Biochemist: A proline sits beside a phenylalanine in a loop of our target, the biotin/lipoyl-binding protein from a Thermoanaerobaculia bacterium. The binder is a nanobody, numbered sequentially rather than by an antibody scheme.

The target sequence is: MELIARLGERIEKVSIERDGDLYRVRVGERLHEVDARSLGPFVRSLRVDGESHELSVFRHGERGWSVGWAGRTGEVEILDPLEHLAEEAHGAGATRGKSLVRAYMPGRVVSVSVAEGDAVEAGAPLVVLEAMKMQNEIQSERAGTVVRVHVAPGQAVEGGDPLVELE

The starting nanobody is: QVQLVESGGGLVQAGGSLRLSCAASGFSLKYYDAYWYRQAPGKEREWVAAISDSGDETEYADSVKGRFTISRDNAKNTVYLQMNSLKPEDTAVYYCYVYLYSEYWGQGTQVTVSA

This is the structural model for those sequences.
């Protein structure tokens, strides 16, 4: 099975084959052995080349995945190669300039590091979310200006709920 | 070969109930978490409910908590969504979702709640 993974501006070709209880995953030119197990509807345990990782994962929108790992979060889009080709034909850069940062899973807002009107850089902390006894700092993927803050400290949120809107 | 088929949708008055079913074929559902999503006209597809492979853990979107119940019958290879106290805002196409090494979506079943 072949997929395209988008992580910000980074694009990776991913191939996945099942081999018994394991997955053989090729990312670009690198091959990995992956043992994946569910620890609940939003939590996965991955063993990648013998190294264990615990991830929070949330599927949202048409092709979006929010991933929490090692106290950080990231957005990944997963496309089939045909969808990717079609988007290249339509000029993929036309929608840049706005972003909506969402909760990666149900949880509680611990803190909010920004206010409306703030200028932020890529990597700037926005919100700390506590879910499943884990706290993850949600950071800006890019430089921009905070247009709206949808949440406050102590607020419960659902997976996919808007947190911070940038421009 | 791998297929999810939703059923049980329809037209219902506000305050009413429906039970959706998602029958899996071509694989054994008992090894996988299962999810319900919905998509209202002009909106993005949104998560509604989730159930663990064993059935021991369930989660719900705040908008449906206390009104909807997800369940599973692994012997029948089927996941259910019991929807009570329905509101016009629940009007959407409801999708059953699982993922193996690739994603599988059902074709969806329409739920329409009239005022």
């Amino acid at each position: 099975m072949e997929l395209i993974a988008r992580l910000g501006e980074r694009i990776e070709k991913v191939s996945i084959e099942r081999d018994g209880d394991l997955y053989r995953v090729r990312v670009g030119e690198r091959l990995h052995e992956v043992d994946a197990r569910s620890l609940g509807p939003f939590v996965r345990s991955l063993r990648v080349d013998g190294e264990s990782h615990e991830l929070s994962v949330f599927r949202h929108g048409e092709r979006g995945w929010s991933v929490g790992w090692a106290g950080r979060t990231g957005e990944v889009e997963i496309l089939d190669p045909l969808e990717h080709l079609a988007e290249e034909a339509h000029g993929a850069g036309a929608t840049r300039g706005k972003s909506l940062v969402r909760a990666y899973m149900p949880g509680r807002v611990v803190s909010v590091s920004v206010a409306e009107g703030d200028a932020v850089e890529a990597g700037a902390p926005l919100v700390v979310l506590e879910a499943m006894k884990m706290q993850n700092e949600i950071q800006s993927e890019r430089a921009g200006t905070v247009v709206r803050v949808h949440v406050a400290p102590g607020q419960a949120v659902e997976g996919g709920d808007p947190l911070v809107e940038l421009e | 070969q791998v297929q999810l088929v939703e059923s049980g949708g329809g037209l219902v008055q506000a305050g009413g109930s429906l039970r959706l079913s998602c029958a899996a074929s071509g694989f054994s559902l008992k090894y996988y978490d299962a999810y319900w999503y919905r998509q209202a006209p002009g909106k993005e597809r949104e998560w509604v409910a989730a159930i663990s492979d064993s059935g021991d853990e369930t989660e719900y979107a705040d908008s449906v908590k206390g009104r909807f119940t997800i369940s599973r019958d692994n012997a029948k290879n089927t996941v259910y969504l019991q929807m009570n106290s329905l509101k016009p805002e629940d009007t959407a196409v409801y999708y059953c979702y699982v993922y193996l090494y690739s994603e599988y979506w059902g074709q969806g079943t329409q739920v329409t709640v009239s005022a």

Structural biologist: The structures and every shift in binding are computed predictions, with no measurement to confirm them.

Biochemist: How would swapping the binder's tyrosine 101 to isoleucine, in CDR3, change the interaction?

Structural biologist: It is predicted to strengthen it, so this becomes the current lead. Tyrosine lies against the target's Met1, Arg18 and Tyr23, whereas isoleucine meets Ile16 and Tyr23. A branched hydrocarbon plausibly suits that greasy patch.

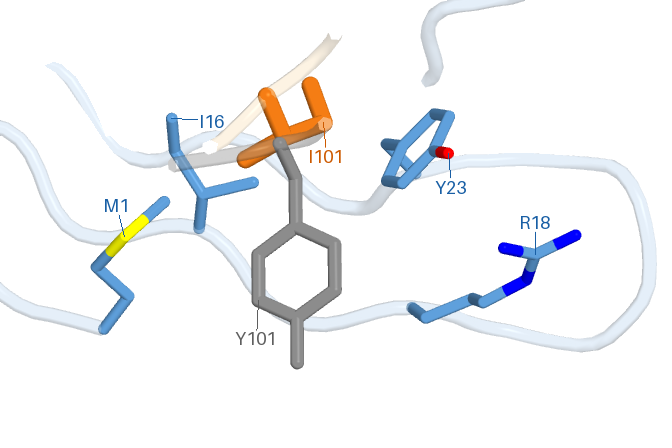
Tyrosine 101 to isoleucine, with the old side chain gray, the new one orange, and target Met1, Ile16, Arg18 and Tyr23 blue. Dashes in these pictures mark polar contacts in a single prediction; the discussion ignores those that don't recur across predictions.

Biochemist: Does tyrosine 35 to lysine in CDR1, together with glutamate 103 to valine in CDR3, cost us any binding?

Structural biologist: Yes, the predicted loss is large. In the current lead, Tyr35 rests on the target's Pro41 and hydrogen-bonds to its backbone and to Arg44, while Glu103 forms a salt bridge with target Arg59. The variant cannot be placed reliably, and either swap could be responsible.

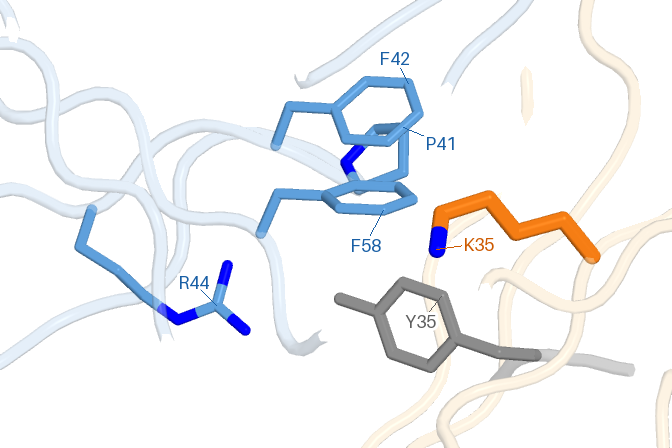
Tyrosine 35 to lysine, with target Pro41, Phe42, Arg44 and Phe58.

Biochemist: Is aspartate 33 to tyrosine in CDR1, plus isoleucine 101 to tyrosine, a gain, a loss or neutral?

Structural biologist: A large predicted loss, with no trustworthy model of the complex. The binder's Asp33 touches target Pro41, hydrogen-bonds to Ser38 and forms a salt bridge with Arg44. Removing its charge may hurt, but this trial cannot separate the swaps.

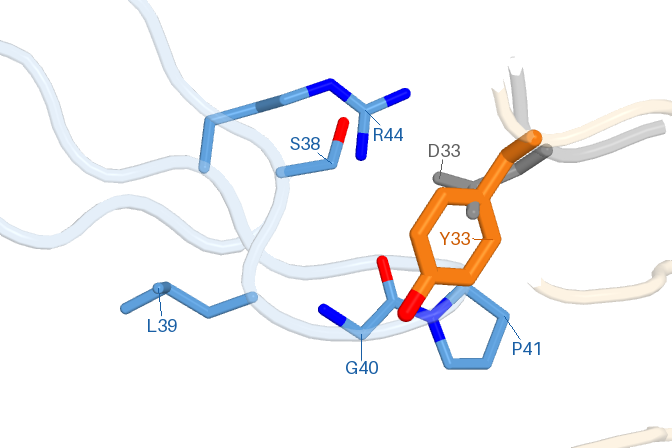
Aspartate 33 to tyrosine, with target Ser38, Leu39, Gly40, Pro41 and Arg44.

Biochemist: With serine 102 to leucine in CDR3, does the binder become less sticky?

Structural biologist: No, it is predicted to be stickier, and the swap is kept. Serine reaches only the target's Met1, while leucine extends to Ile16 and Tyr23 too, probably burying more nonpolar surface. Elsewhere, binder Gln39 gains a hydrogen bond to target Glu62, and binder Glu57 and Glu103 settle against Pro41 and Arg59, respectively.

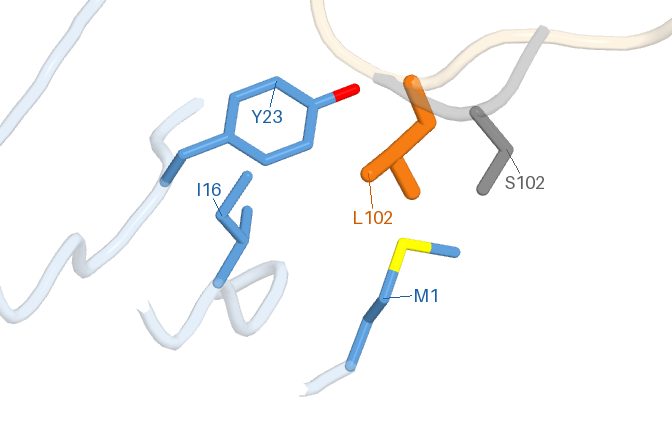
Serine 102 to leucine, with target Met1, Ile16 and Tyr23.

Biochemist: Does a variant with tyrosine 35 to glutamine and glutamate 103 to tyrosine bind less well than the current lead?

Structural biologist: Yes, far less well by prediction, and how it would sit is unclear. It gives up both the ring lying on target Pro41 and the acid that pairs with Arg59 and touches Trp65. Again, neither swap can be blamed alone.

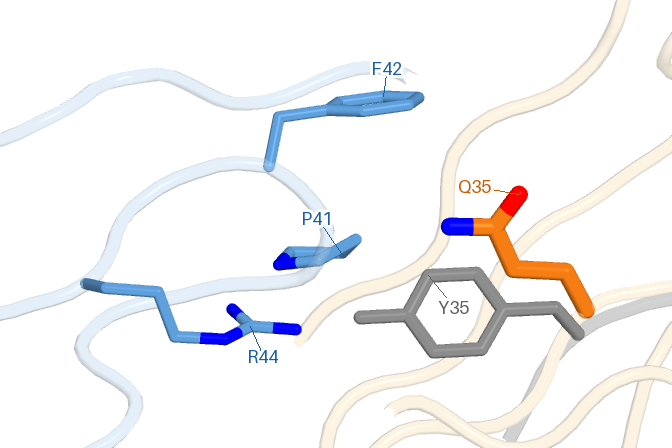
Tyrosine 35 to glutamine, with target Pro41, Phe42 and Arg44.

Biochemist: What would glutamate 57 to tyrosine, in CDR2, do to the interaction?

Structural biologist: The prediction is little change, so the current lead stands. Glutamate touches target Pro41. Tyrosine adds Phe42, and binder Asp33 picks up target Gly40, but the extra contact brings no evident benefit.

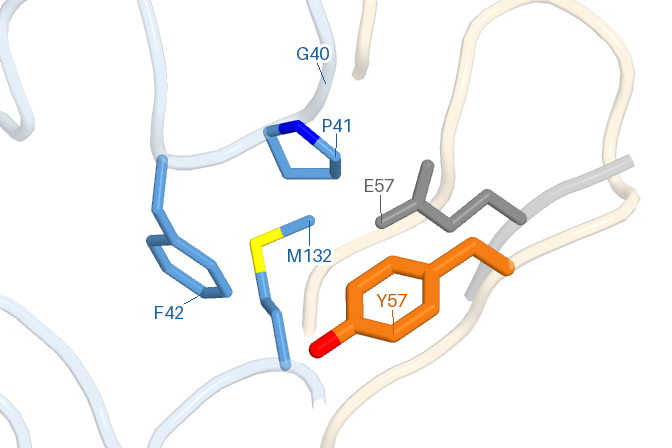
Glutamate 57 to tyrosine, with target Gly40, Pro41, Phe42 and Met132.

Biochemist: Do we give up any binding with leucine 100 to aspartate, in CDR3?

Structural biologist: No, predicted binding improves, and Asp100 joins the current lead. Leucine leans on target Ala36 and Arg37, while aspartate has no lasting partner. Binder Tyr99 exchanges a backbone hydrogen bond to target Arg44 for a side-chain one, and hydrogen bonds to target Gly61 and Glu62 disappear. An acid may suit the nearby arginines, but the contacts don't explain the gain.

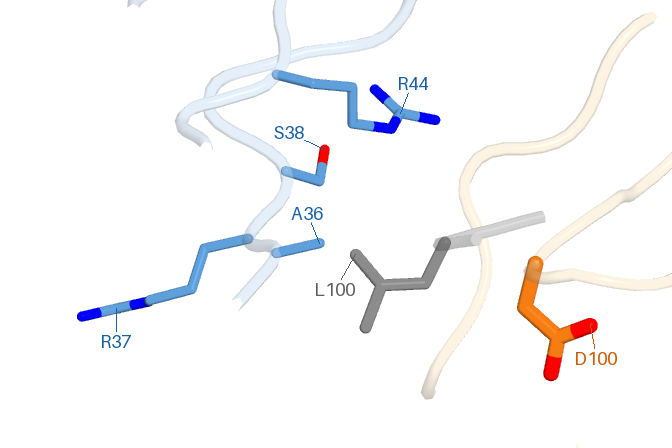
Leucine 100 to aspartate, with target Ala36, Arg37, Ser38 and Arg44.

Biochemist: How would you label glutamate 59 to aspartate, in CDR2: gain, loss or neutral?

Structural biologist: Neutral in the model, and it isn't kept. Glutamate lies against target Phe42, which the shorter aspartate only grazes, and binder Tyr99 loses its packing against target Arg44. Neither contact seems decisive.

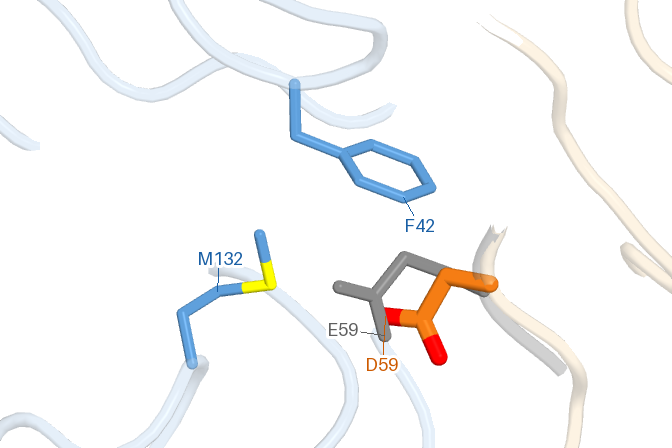
Glutamate 59 to aspartate, with target Phe42 and Met132.

Biochemist: Does serine 52 to asparagine, also in CDR2, make the binder less sticky?

Structural biologist: No, it is expected to be about equally sticky, so serine stays. Both small polar side chains touch target Pro41. Binder Tyr35 gains contact with target Phe42, while Tyr99 stops packing against Arg44.

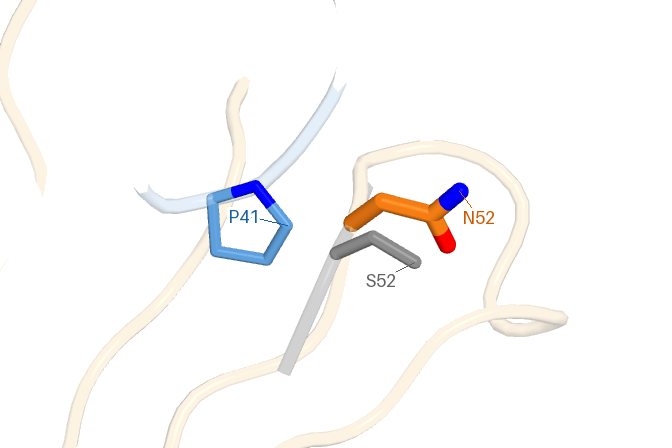
Serine 52 to asparagine, with target Pro41.

Biochemist: Take isoleucine 101 to tyrosine with leucine 102 to arginine. Does that bind less well than the current lead?

Structural biologist: No, it is predicted to bind better, and both swaps carry forward. By now, Ile101 covers target Met1, Ile16 and Tyr23, and Leu102 touches only Met1. Their replacements keep those same partners, so the contacts leave the gain unexplained, and neither swap earns the credit alone.

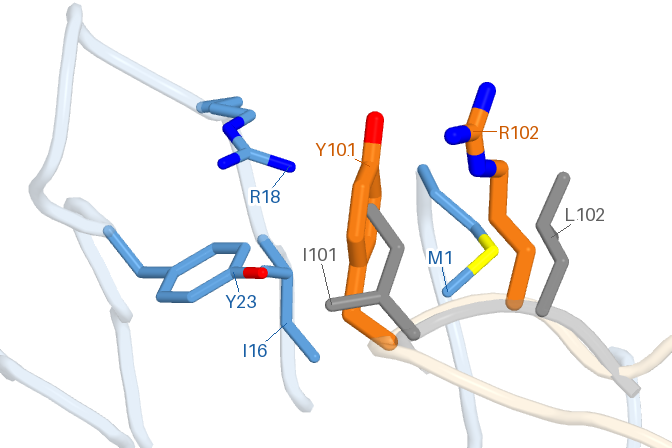
Isoleucine 101 to tyrosine and leucine 102 to arginine, with target Met1, Ile16, Arg18 and Tyr23.

Biochemist: How would tyrosine 35 to asparagine affect the interaction?

Structural biologist: It is predicted to weaken it greatly. Asparagine makes no lasting contact, so the packing on target Pro41 and the hydrogen bonds to its backbone and Arg44 all go. Binder Ala50 also leaves target Phe42. This isolates position 35, where tyrosine's ring and reach both seem to matter, consistent with the lysine and glutamine trials.

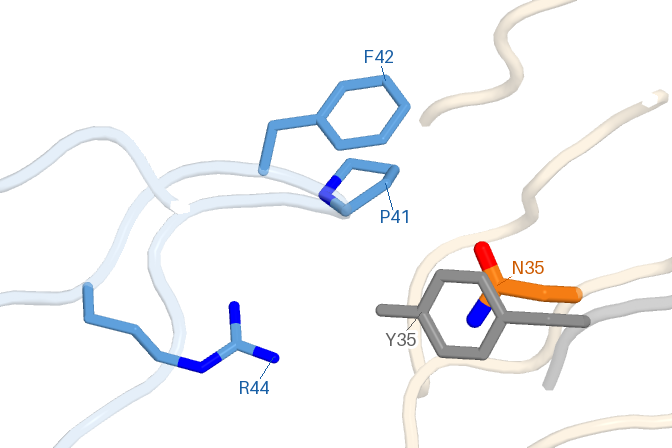
Tyrosine 35 to asparagine, with target Pro41, Phe42 and Arg44.

Biochemist: Is there a binding cost to tyrosine 99 to tryptophan, in CDR3?

Structural biologist: No, predicted binding holds, though the current lead keeps tyrosine. Tyrosine hydrogen-bonds to target Arg44 and rests on Trp65. Tryptophan loses that bond but spreads across Arg44, Val57 and Trp65, while binder Tyr101 reaches target Arg18. The broader packing may compensate.

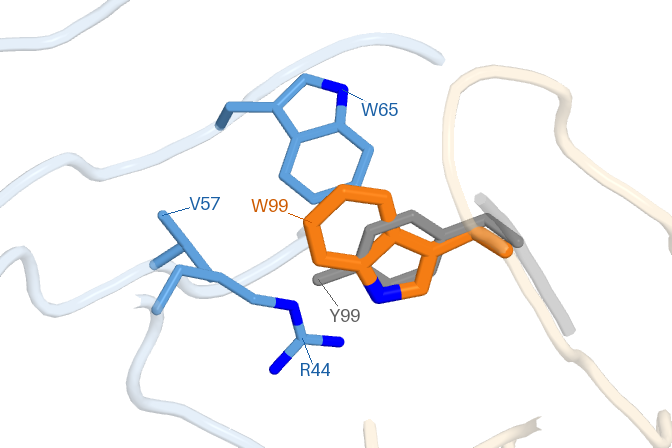
Tyrosine 99 to tryptophan, with target Arg44, Val57 and Trp65.

Biochemist: Gain, loss or neutral for aspartate 33 to tyrosine by itself?

Structural biologist: A predicted loss. The ring lies over target Ser38, Gly40 and Pro41, but the Ser38 hydrogen bond and Arg44 salt bridge vanish. Binder Ala50 and Ser52 also lose touch with Phe42 and Pro41, respectively. New contacts with target Glu158 and Arg18 apparently cannot make up for a small, well-placed acid.

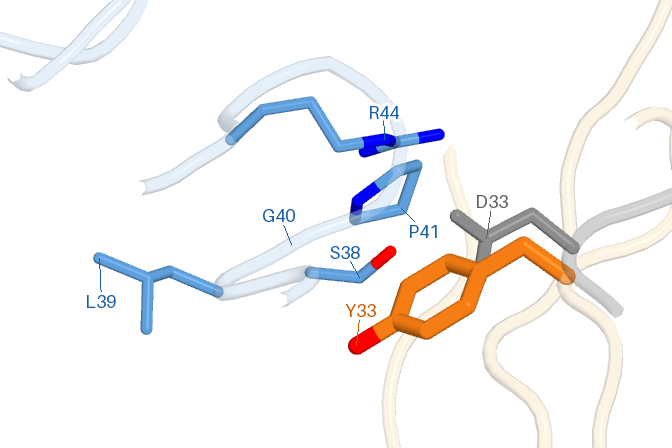
Aspartate 33 to tyrosine, with target Ser38, Leu39, Gly40, Pro41 and Arg44.

Biochemist: Is the binder less sticky with tyrosine 99 to lysine?

Structural biologist: Yes, far less sticky in the prediction. Lysine still touches target Trp65, but replaces the hydrogen bond to Arg44 with a positive charge beside it. Since tryptophan loses that bond without apparent cost, repulsion or the missing ring is the likelier cause.

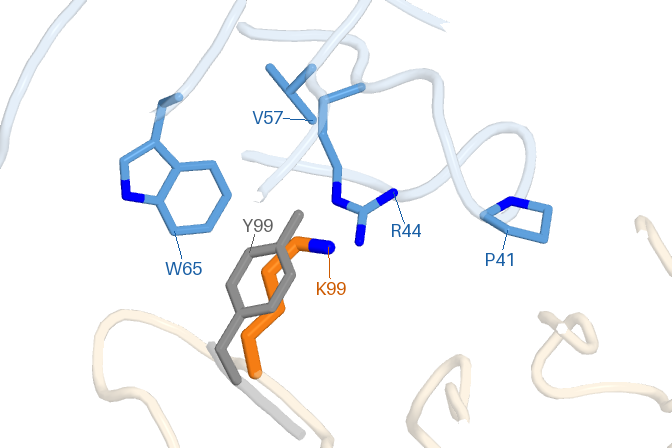
Tyrosine 99 to lysine, with target Pro41, Arg44, Val57 and Trp65.

Biochemist: Does the tyrosine 101 to aspartate variant bind less well than the current lead?

Structural biologist: Yes, it is predicted to bind far less well, with no dependable placement on the target. Tyrosine covers target Met1, Ile16 and Tyr23, as isoleucine can. A short, charged side chain probably pays too much to shed water against that patch.

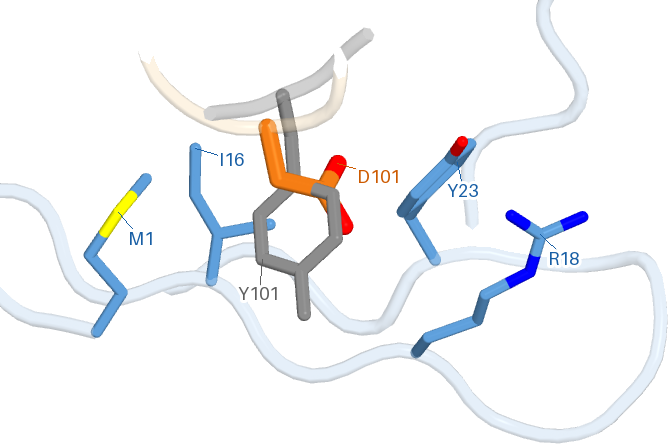
Tyrosine 101 to aspartate, laid onto the earlier design's pose, with target Met1, Ile16, Arg18 and Tyr23.

Biochemist: Which design comes out best overall?

Structural biologist: The one carrying leucine 100 to aspartate and serine 102 to arginine, with position 101 back at its original tyrosine. Its predicted binding is far better than the starting design's, and its interface is modelled with confidence.

Its sequence is: QVQLVESGGGLVQAGGSLRLSCAASGFSLKYYDAYWYRQAPGKEREWVAAISDSGDETEYADSVKGRFTISRDNAKNTVYLQMNSLKPEDTAVYYCYVYDYREYWGQGTQVTVSA

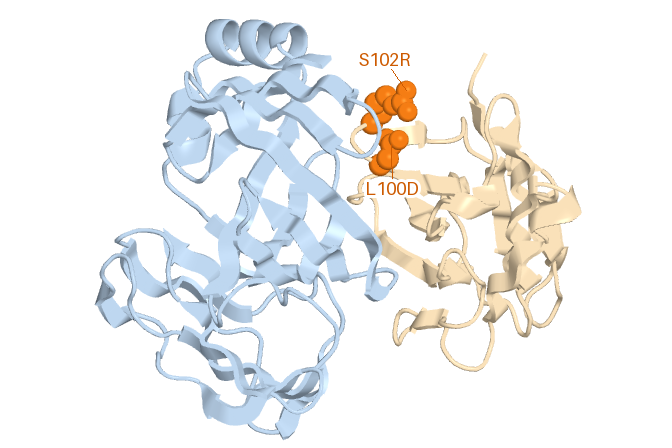
The whole final complex, with the target pale blue, the binder pale orange, and side chains that differ from the start as orange spheres.

Biochemist: So what does this target want from a binder?

Structural biologist: The predictions favor acids and aromatic rings around its arginines. Target Pro41 and Arg44 are best met by binder Asp33 and Tyr35, with tyrosine or tryptophan at 99 spanning Arg44 and Trp65. Binder Tyr37, Tyr97, Glu103 and Trp105 surround target Arg59, and binder Trp47 and Ala50 cover Phe42, though no trial isolates their contributions.

The target's Met1, Ile16 and Tyr23 patch favors a sizable hydrophobic or aromatic side chain at binder position 101. Next to it, aspartate is preferred to leucine at 100, and longer side chains do well at 102, either leucine beside Ile101 or arginine beside Tyr101. The swaps at binder positions 52, 57 and 59 make little difference. The predictions argue against losing tyrosine at 35, trading the acid at 33 for a bulky ring, putting a positive charge at 99, or placing an acid at 101.